Student: A tyrosine at the end of a target helix meets both CDR2 and CDR3 of this nanobody. The target is a GyrI-like small molecule binding domain-containing protein from Methanobacterium.

Its sequence is: MSIEIGNRVFDGPHLLKDWDPLNFPSIYAILMKPDPKNEPESYQLLYICESSEFSELESGLDHPQYEYWFKEAGFKSNVYIGAHVMPNSTFEDRKLLKNALISMYEPVCNSQSNAP

The nanobody starts as: QVQLQESGGGLVQPGGSLRLSCAASGRISSSDAMSWFRQAPGKEREFVATAHWGSGRIFYADSVQGRFTVSRDNAKNTVYLQMNSLKPEDTAVYYCAIINKRRISSGGEYWGQGTQVTVSS

Folding the sequences together gives this model.
């Protein structure tokens, strides 16, 4: 199963509560469904990060930002994750893609940390 | 349903300028952004610039910051990419896209066919 975000193919989306971090260089996209009852196939991007943010975590639910993702999503089973694996990428390669996706989508959980 | 048509590509010498246009047919919502991407041979498509329709915010990739400018003509549903101080590394097919941040993977993304920009002496 895959989803295209910013012309990149992401594996998923998977329910975050059922997802275990992978040990591959990646960009992760945290998503929610804005209208899960009426538009169950539509997602909104909450947060974009590169894989090092998950490297020491046993579960995606352990991420320091999970509380904010949950608040936006409304309930635990409305927090999703997609993974874009970037084999042989450097941290700077992943940072470049991350910043592009933040610019394209303005994810609410990324933008709030960048206020002046 | 939105359809996109890019125009304005061509051949130009280093240091020159080109203006690309992307015309959208159909409605553009406040959750949409009109974005420019480019793809050089053998490389992945990369982000160039975006203009958010609701907020009006405009963002640029670092590689084009200060050389490229995005503008909008709301009456024509058109976004322009003014490309100045062009370099050979700007050579690529340039694509326009509309991306809806609330409808990812459900008819919220539309792409144009691309227009070729070639910068060489």
């Amino acid at each position: 199963m895959s989803i295209e975000i910013g012309n990149r193919v992401f594996d998923g989306p998977h329910l975050l509560k059922d997802w275990d971090p992978l040990n591959f260089p990646s960009i992760y996209a945290i998503l929610m469904k804005p209208d899960p009852k009426n538009e169950p196939e539509s997602y909104q991007l909450l947060y974009i990060c590169e894989s090092s943010e998950f490297s020491e975590l046993e579960s995606g639910l352990d991420h320091p930002q999970y509380e904010y993702w949950f608040k936006e999503a409304g309930f635990k089973s409305n927090v999703y994750i997609g993974a874009h694996v970037m084999p042989n990428s450097t941290f700077e390669d992943r940072k470049l893609l991350k910043n592009a996706l933040i610019s394209m989508y303005e994810p609410v959980c990324n933008s709030q940390s960048n206020a002046p | 349903q939105v359809q996109l048509q890019e125009s304005g590509g061509g051949l130009v010498q280093p240091g020159g300028s080109l203006r690309l246009s992307c015309a959208a047919s159909g409605r553009i919502s406040s959750s949409d952004a009109m974005s420019w991407f480019r793809q050089a041979p053998g490389k992945e498509r990369e982000f160039v610039a975006t203009a958010h329709w609701g907020s009006g915010r405009i963002f640029y990739a670092d590689s084009v910051q200060g050389r490229f400018t995005v503008s909008r003509d709301n009456a024509k549903n058109t976004v322009y990419l003014q490309m100045n101080s062009l370099k050979p590394e700007d050579t690529a097919v340039y694509y326009c896209a509309i991306i809806n941040k609330r409808r990812i993977s459900s008819g919220g993304e539309y792409w144009g066919q691309g227009t070729q920009v070639t910068v060489s002496s």

Tutor: That is the target's Y105. All structures and binding effects here are computed, not measured. We compare each nanobody mutant with the reference, the best design so far.

Student: Is the A33→W mutant worse at binding than the starting reference?

Tutor: Yes, it is predicted to be far worse. In CDR1, alanine just grazes the target's M104, while tryptophan yields no reliably placed complex. There is probably no room for its rings.

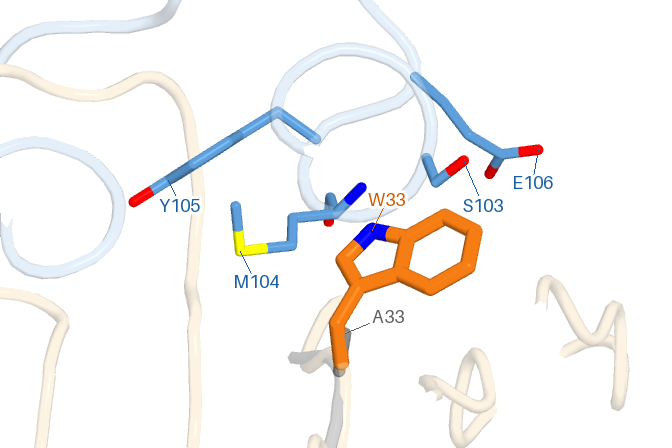
A33→W is overlaid on the earlier pose, with the old side chain gray, the new one orange and target residues S103 to E106 blue. Here and below, any dashes link polar atoms that lie close in one sampled model; the description keeps to bonds found in a majority of the models.

Student: So if I introduce I104→W in CDR3, does binding go down?

Tutor: Yes, predicted binding drops. Isoleucine nestles among the target's I3, Y43, Q44, L45 and Y105, with a backbone hydrogen bond to Y43. Tryptophan keeps that bond and reaches I5 and L31, but loses packing against Y43, Q44 and L45, suggesting a poorer fit.

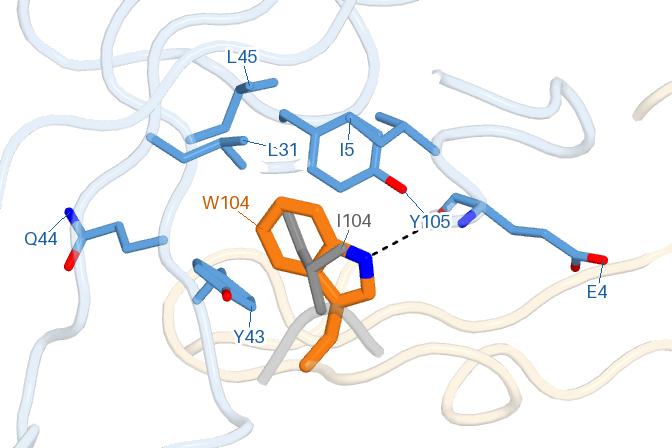
I104→W is shown with target residues I5, L31, Y43 and Y105.

Student: Does I104→T outperform the reference?

Tutor: No, it is predicted to underperform. Threonine adds a hydrogen bond to the target's Y43 backbone but retains packing only with Y105. The polar gain apparently cannot replace hydrophobic contact.

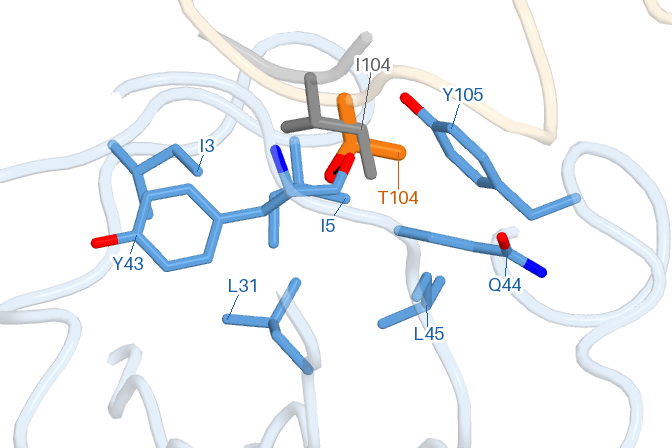
I104→T is shown with target residues I3, Y43, L45 and Y105.

Student: Is S105→G, next door, worse than the reference?

Tutor: No, it is predicted to be better, and becomes the reference. Serine rests against the target's I3, whereas glycine only brushes I3 and E41. Binder S55 also gains a hydrogen bond to target E106. Glycine may let the loop settle more comfortably.

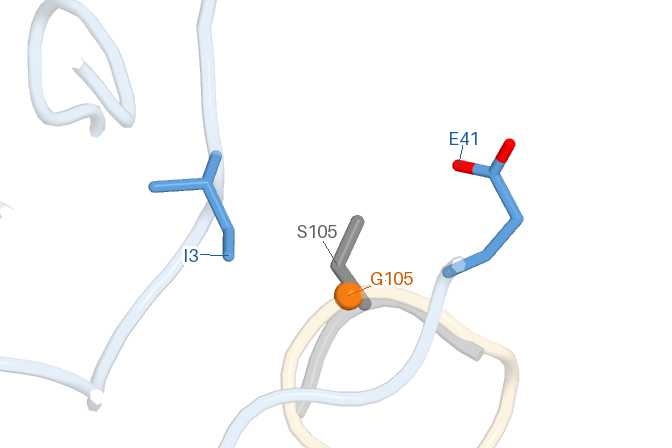
S105→G appears beside target residues I3 and E41.

Student: If I then introduce G105→Y, does binding go down?

Tutor: Yes, it drops in the prediction. Tyrosine gains contact with the target's S42, but binder H52 and R102 lose their packing against target Y105 and P34, respectively. Bulk here may unsettle the wider interface.

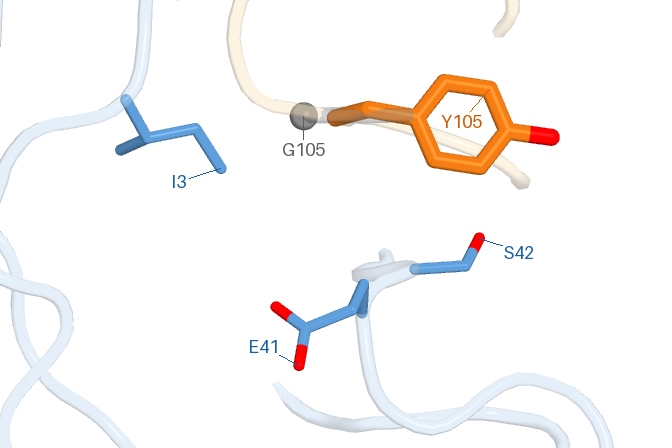
G105→Y appears beside target residues I3, E41 and S42.

Student: Does R102→Y in CDR3 outperform the reference?

Tutor: Yes, it is predicted to, and we carry it forward. Arginine touched the target's P34 and hydrogen-bonded to Q44; tyrosine lies against Q44. A flat ring may suit that surface, outweighing the loss of binder K101's salt bridge to target E106.

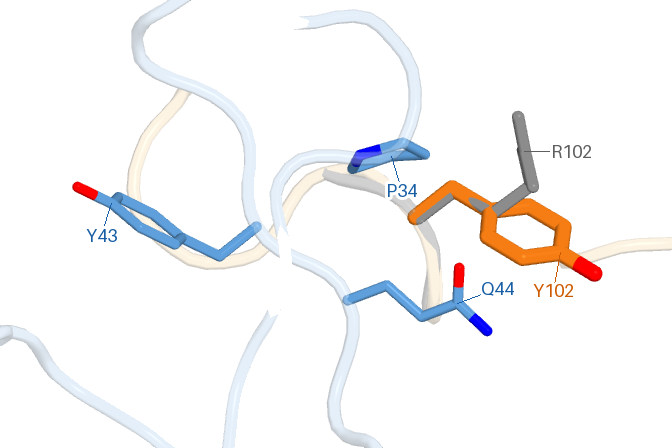
R102→Y is drawn with target residues P34, Y43 and Q44.

Student: Is E109→Q, also in CDR3, worse than that reference?

Tutor: No, modelled binding is better, so this mutation stays too. Glutamate sat near the target's negatively charged E4. Neutral glutamine keeps the hydrogen bond to target Y105, touches G6 and bonds to its backbone. Relief of repulsion and the new contacts probably both help.

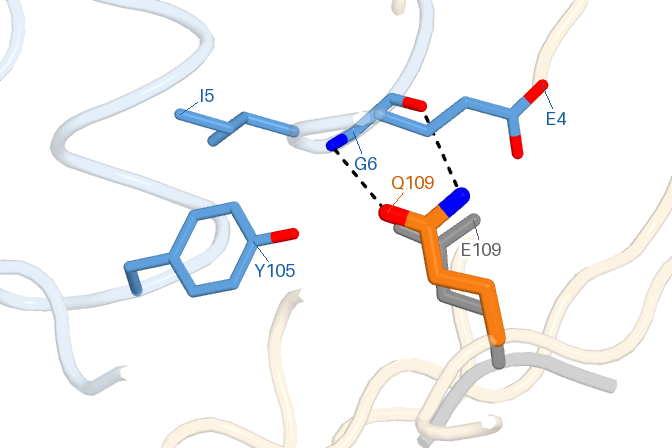
E109→Q is drawn with target residues E4, G6 and Y105.

Student: So if I introduce R103→K, does binding go down?

Tutor: No, predicted binding holds steady. Either CDR3 side chain forms a salt bridge with the target's E39, suggesting that either positive group serves. The reference keeps arginine.

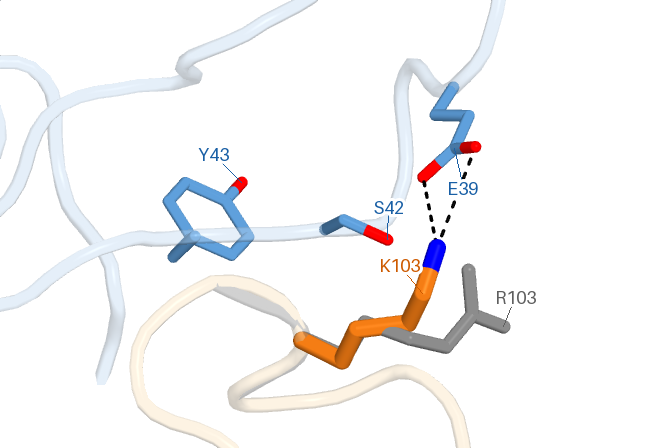
R103→K is shown near target residues E39, S42 and Y43.

Student: Does G105→W outperform the reference?

Tutor: No, it is expected to underperform. Tryptophan leans on the target's E41, which glycine only skimmed, while binder S106 loses its E41 contact and its hydrogen bond to target S42. As with tyrosine, a large ring seems to disturb other contacts.

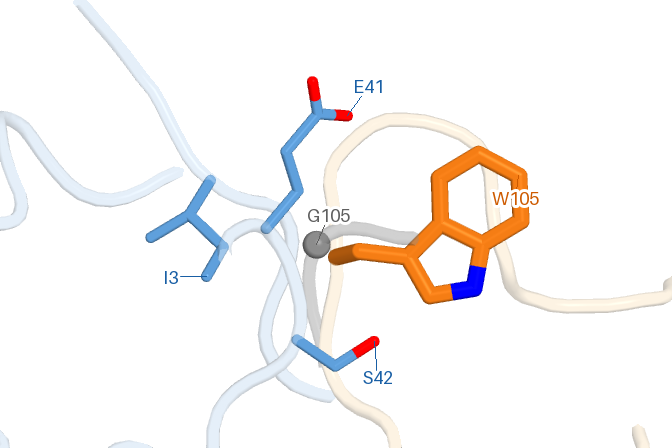
G105→W is shown near target residues I3, E41 and S42.

Student: Is I104→F worse than the reference?

Tutor: Yes, predicted binding is far worse. Phenylalanine still touches the target's I3, I5, Y43 and Y105, but loses Q44, L45 and the backbone bond to Y43. Binder R103 also loses its salt bridge to target E39. The rigid ring may push the loop out of position.

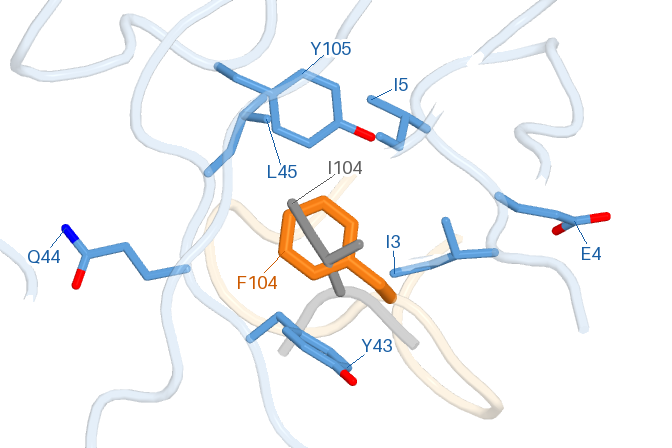
I104→F appears among target residues I3, I5, Y43, Q44, L45 and Y105.

Student: With Y102→F, does binding go down?

Tutor: No, it holds steady in the prediction. Both rings lie against the target's Q44, so the hydroxyl looks dispensable. Tyrosine stays.

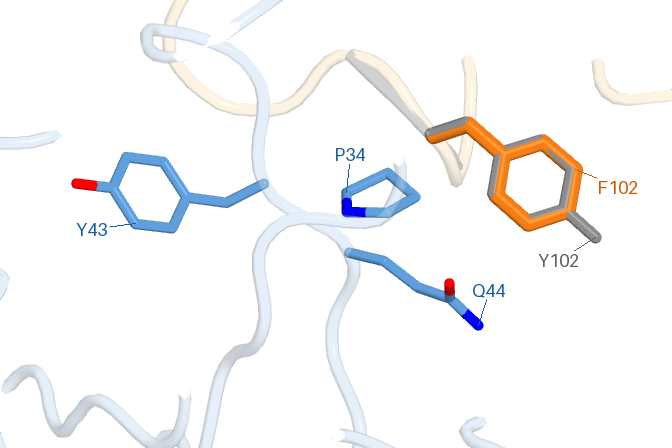
Y102→F appears beside target residues P34, Y43 and Q44.

Student: Does F59→H in CDR2 outperform the reference?

Tutor: No, they are predicted to perform alike, and phenylalanine remains. Histidine keeps contact with the target's S103 and exchanges packing against E106 for a hydrogen bond, apparently an even trade.

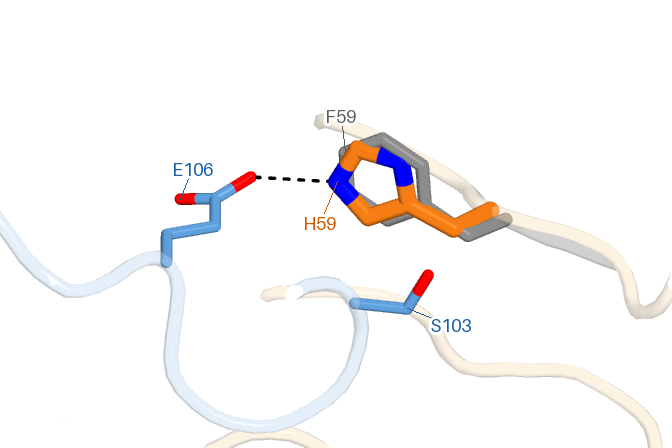
F59→H is drawn with target residues S103 and E106.

Student: Is H52→Y, in the same loop, worse than the reference?

Tutor: Yes, computed binding is worse. Histidine hydrogen-bonds to the target's S103 backbone and fits against M104, Y105 and E106. Tyrosine bonds to the backbone all along that stretch, but loses packing with M104 and Y105. Snug fit may matter more than added hydrogen bonds.

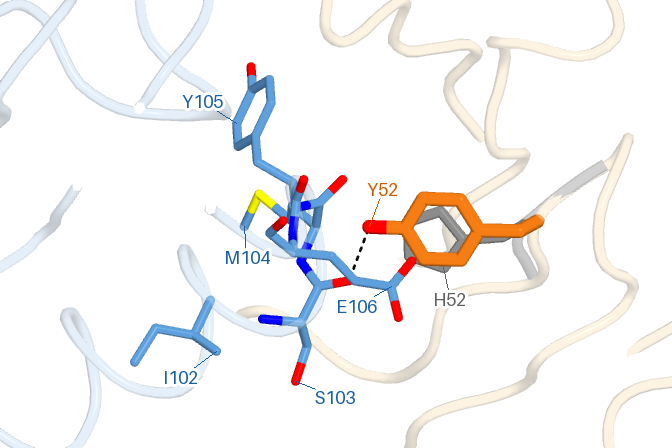
H52→Y is drawn with target residues I102 to E106.

Student: So if I introduce I104→L, does binding go down?

Tutor: Yes, it is predicted to drop. Leucine preserves the backbone bond to the target's Y43 and contact with I5, Y43 and Y105, but gives up I3, Q44 and L45. It matches isoleucine in size, so branching probably matters.

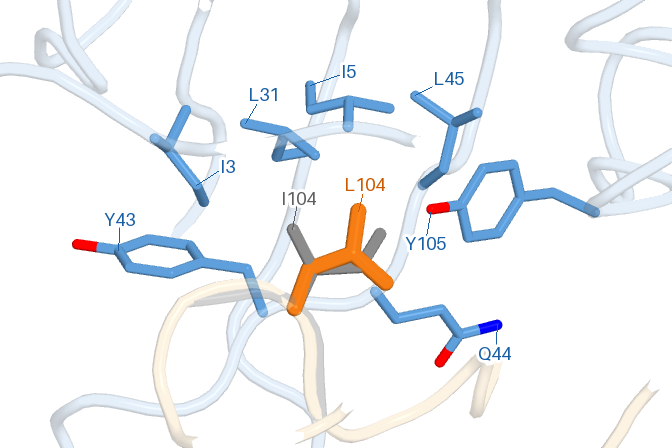
I104→L is shown among target residues I3, I5, Y43, Q44, L45 and Y105.

Student: Does K101→R in CDR3 outperform the reference?

Tutor: No, their predicted binding is similar, so lysine stays. Lysine hardly engages the target, whereas arginine forms a salt bridge with target E106 and hydrogen-bonds to the backbone of Y105 and E106. The contacts don't explain the lack of gain.

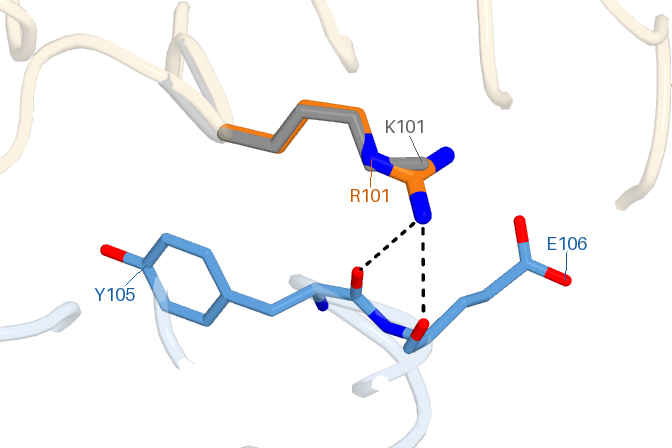
K101→R is shown with target residues Y105 and E106.

Student: Is Y102→I worse than the reference?

Tutor: Yes, it is predicted to be worse. The pose shifts, and isoleucine leaves the target's Q44 for I3, I5, L31, Y43, L45 and Y105, pairing its backbone with Y43. That is largely the pocket binder I104 fills in the reference, so another isoleucine may encourage a less favorable loop arrangement.

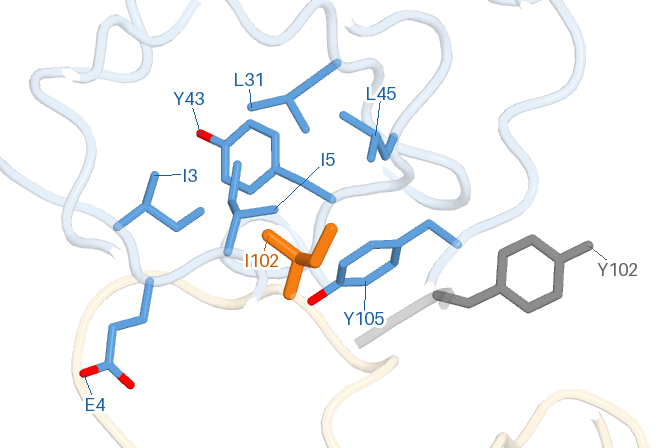
Y102→I is shown with the old binder overlaid on the new pose, among target residues I3, I5, L31, Y43, L45 and Y105.

Student: Which design is best overall?

Tutor: The one carrying S105→G, R102→Y and E109→Q. It is predicted to bind far better than the start, with a confidently modelled interface.

Its sequence is: QVQLQESGGGLVQPGGSLRLSCAASGRISSSDAMSWFRQAPGKEREFVATAHWGSGRIFYADSVQGRFTVSRDNAKNTVYLQMNSLKPEDTAVYYCAIINKYRIGSGGQYWGQGTQVTVSS

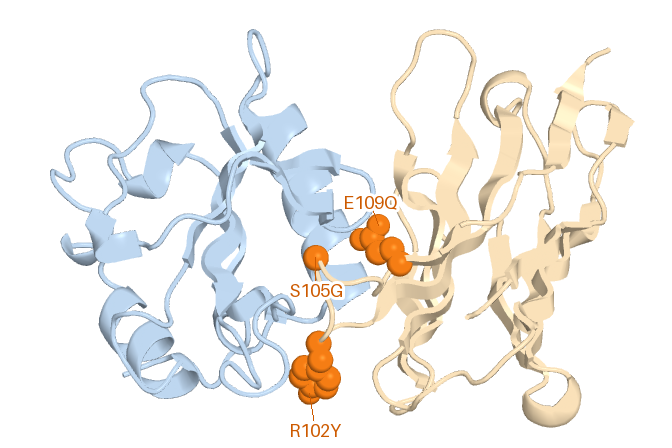
The whole final complex shows the target in pale blue, the binder in pale orange and the side chains changed from the start as orange spheres.

Student: So what does this target want from a binder?

Tutor: The predictions favor isoleucine at binder position 104, filling the pocket beside target Y105 and pairing with the Y43 backbone. Around it, they favor an aromatic ring at binder position 102, glycine at 105 and neutral glutamine at 109, with either arginine or lysine at 103 facing target E39.

In CDR2, they prefer histidine to tyrosine at 52 and accept phenylalanine or histidine at 59. Binder F37 and F47 cover target M104, and binder E44 and R57 form salt bridges with target R8 and E106, though no mutant tests those positions.

The predictions argue against bulky rings at binder positions 33, 104 and 105, threonine or even leucine at 104, isoleucine at 102, and a negative charge near the target's E4.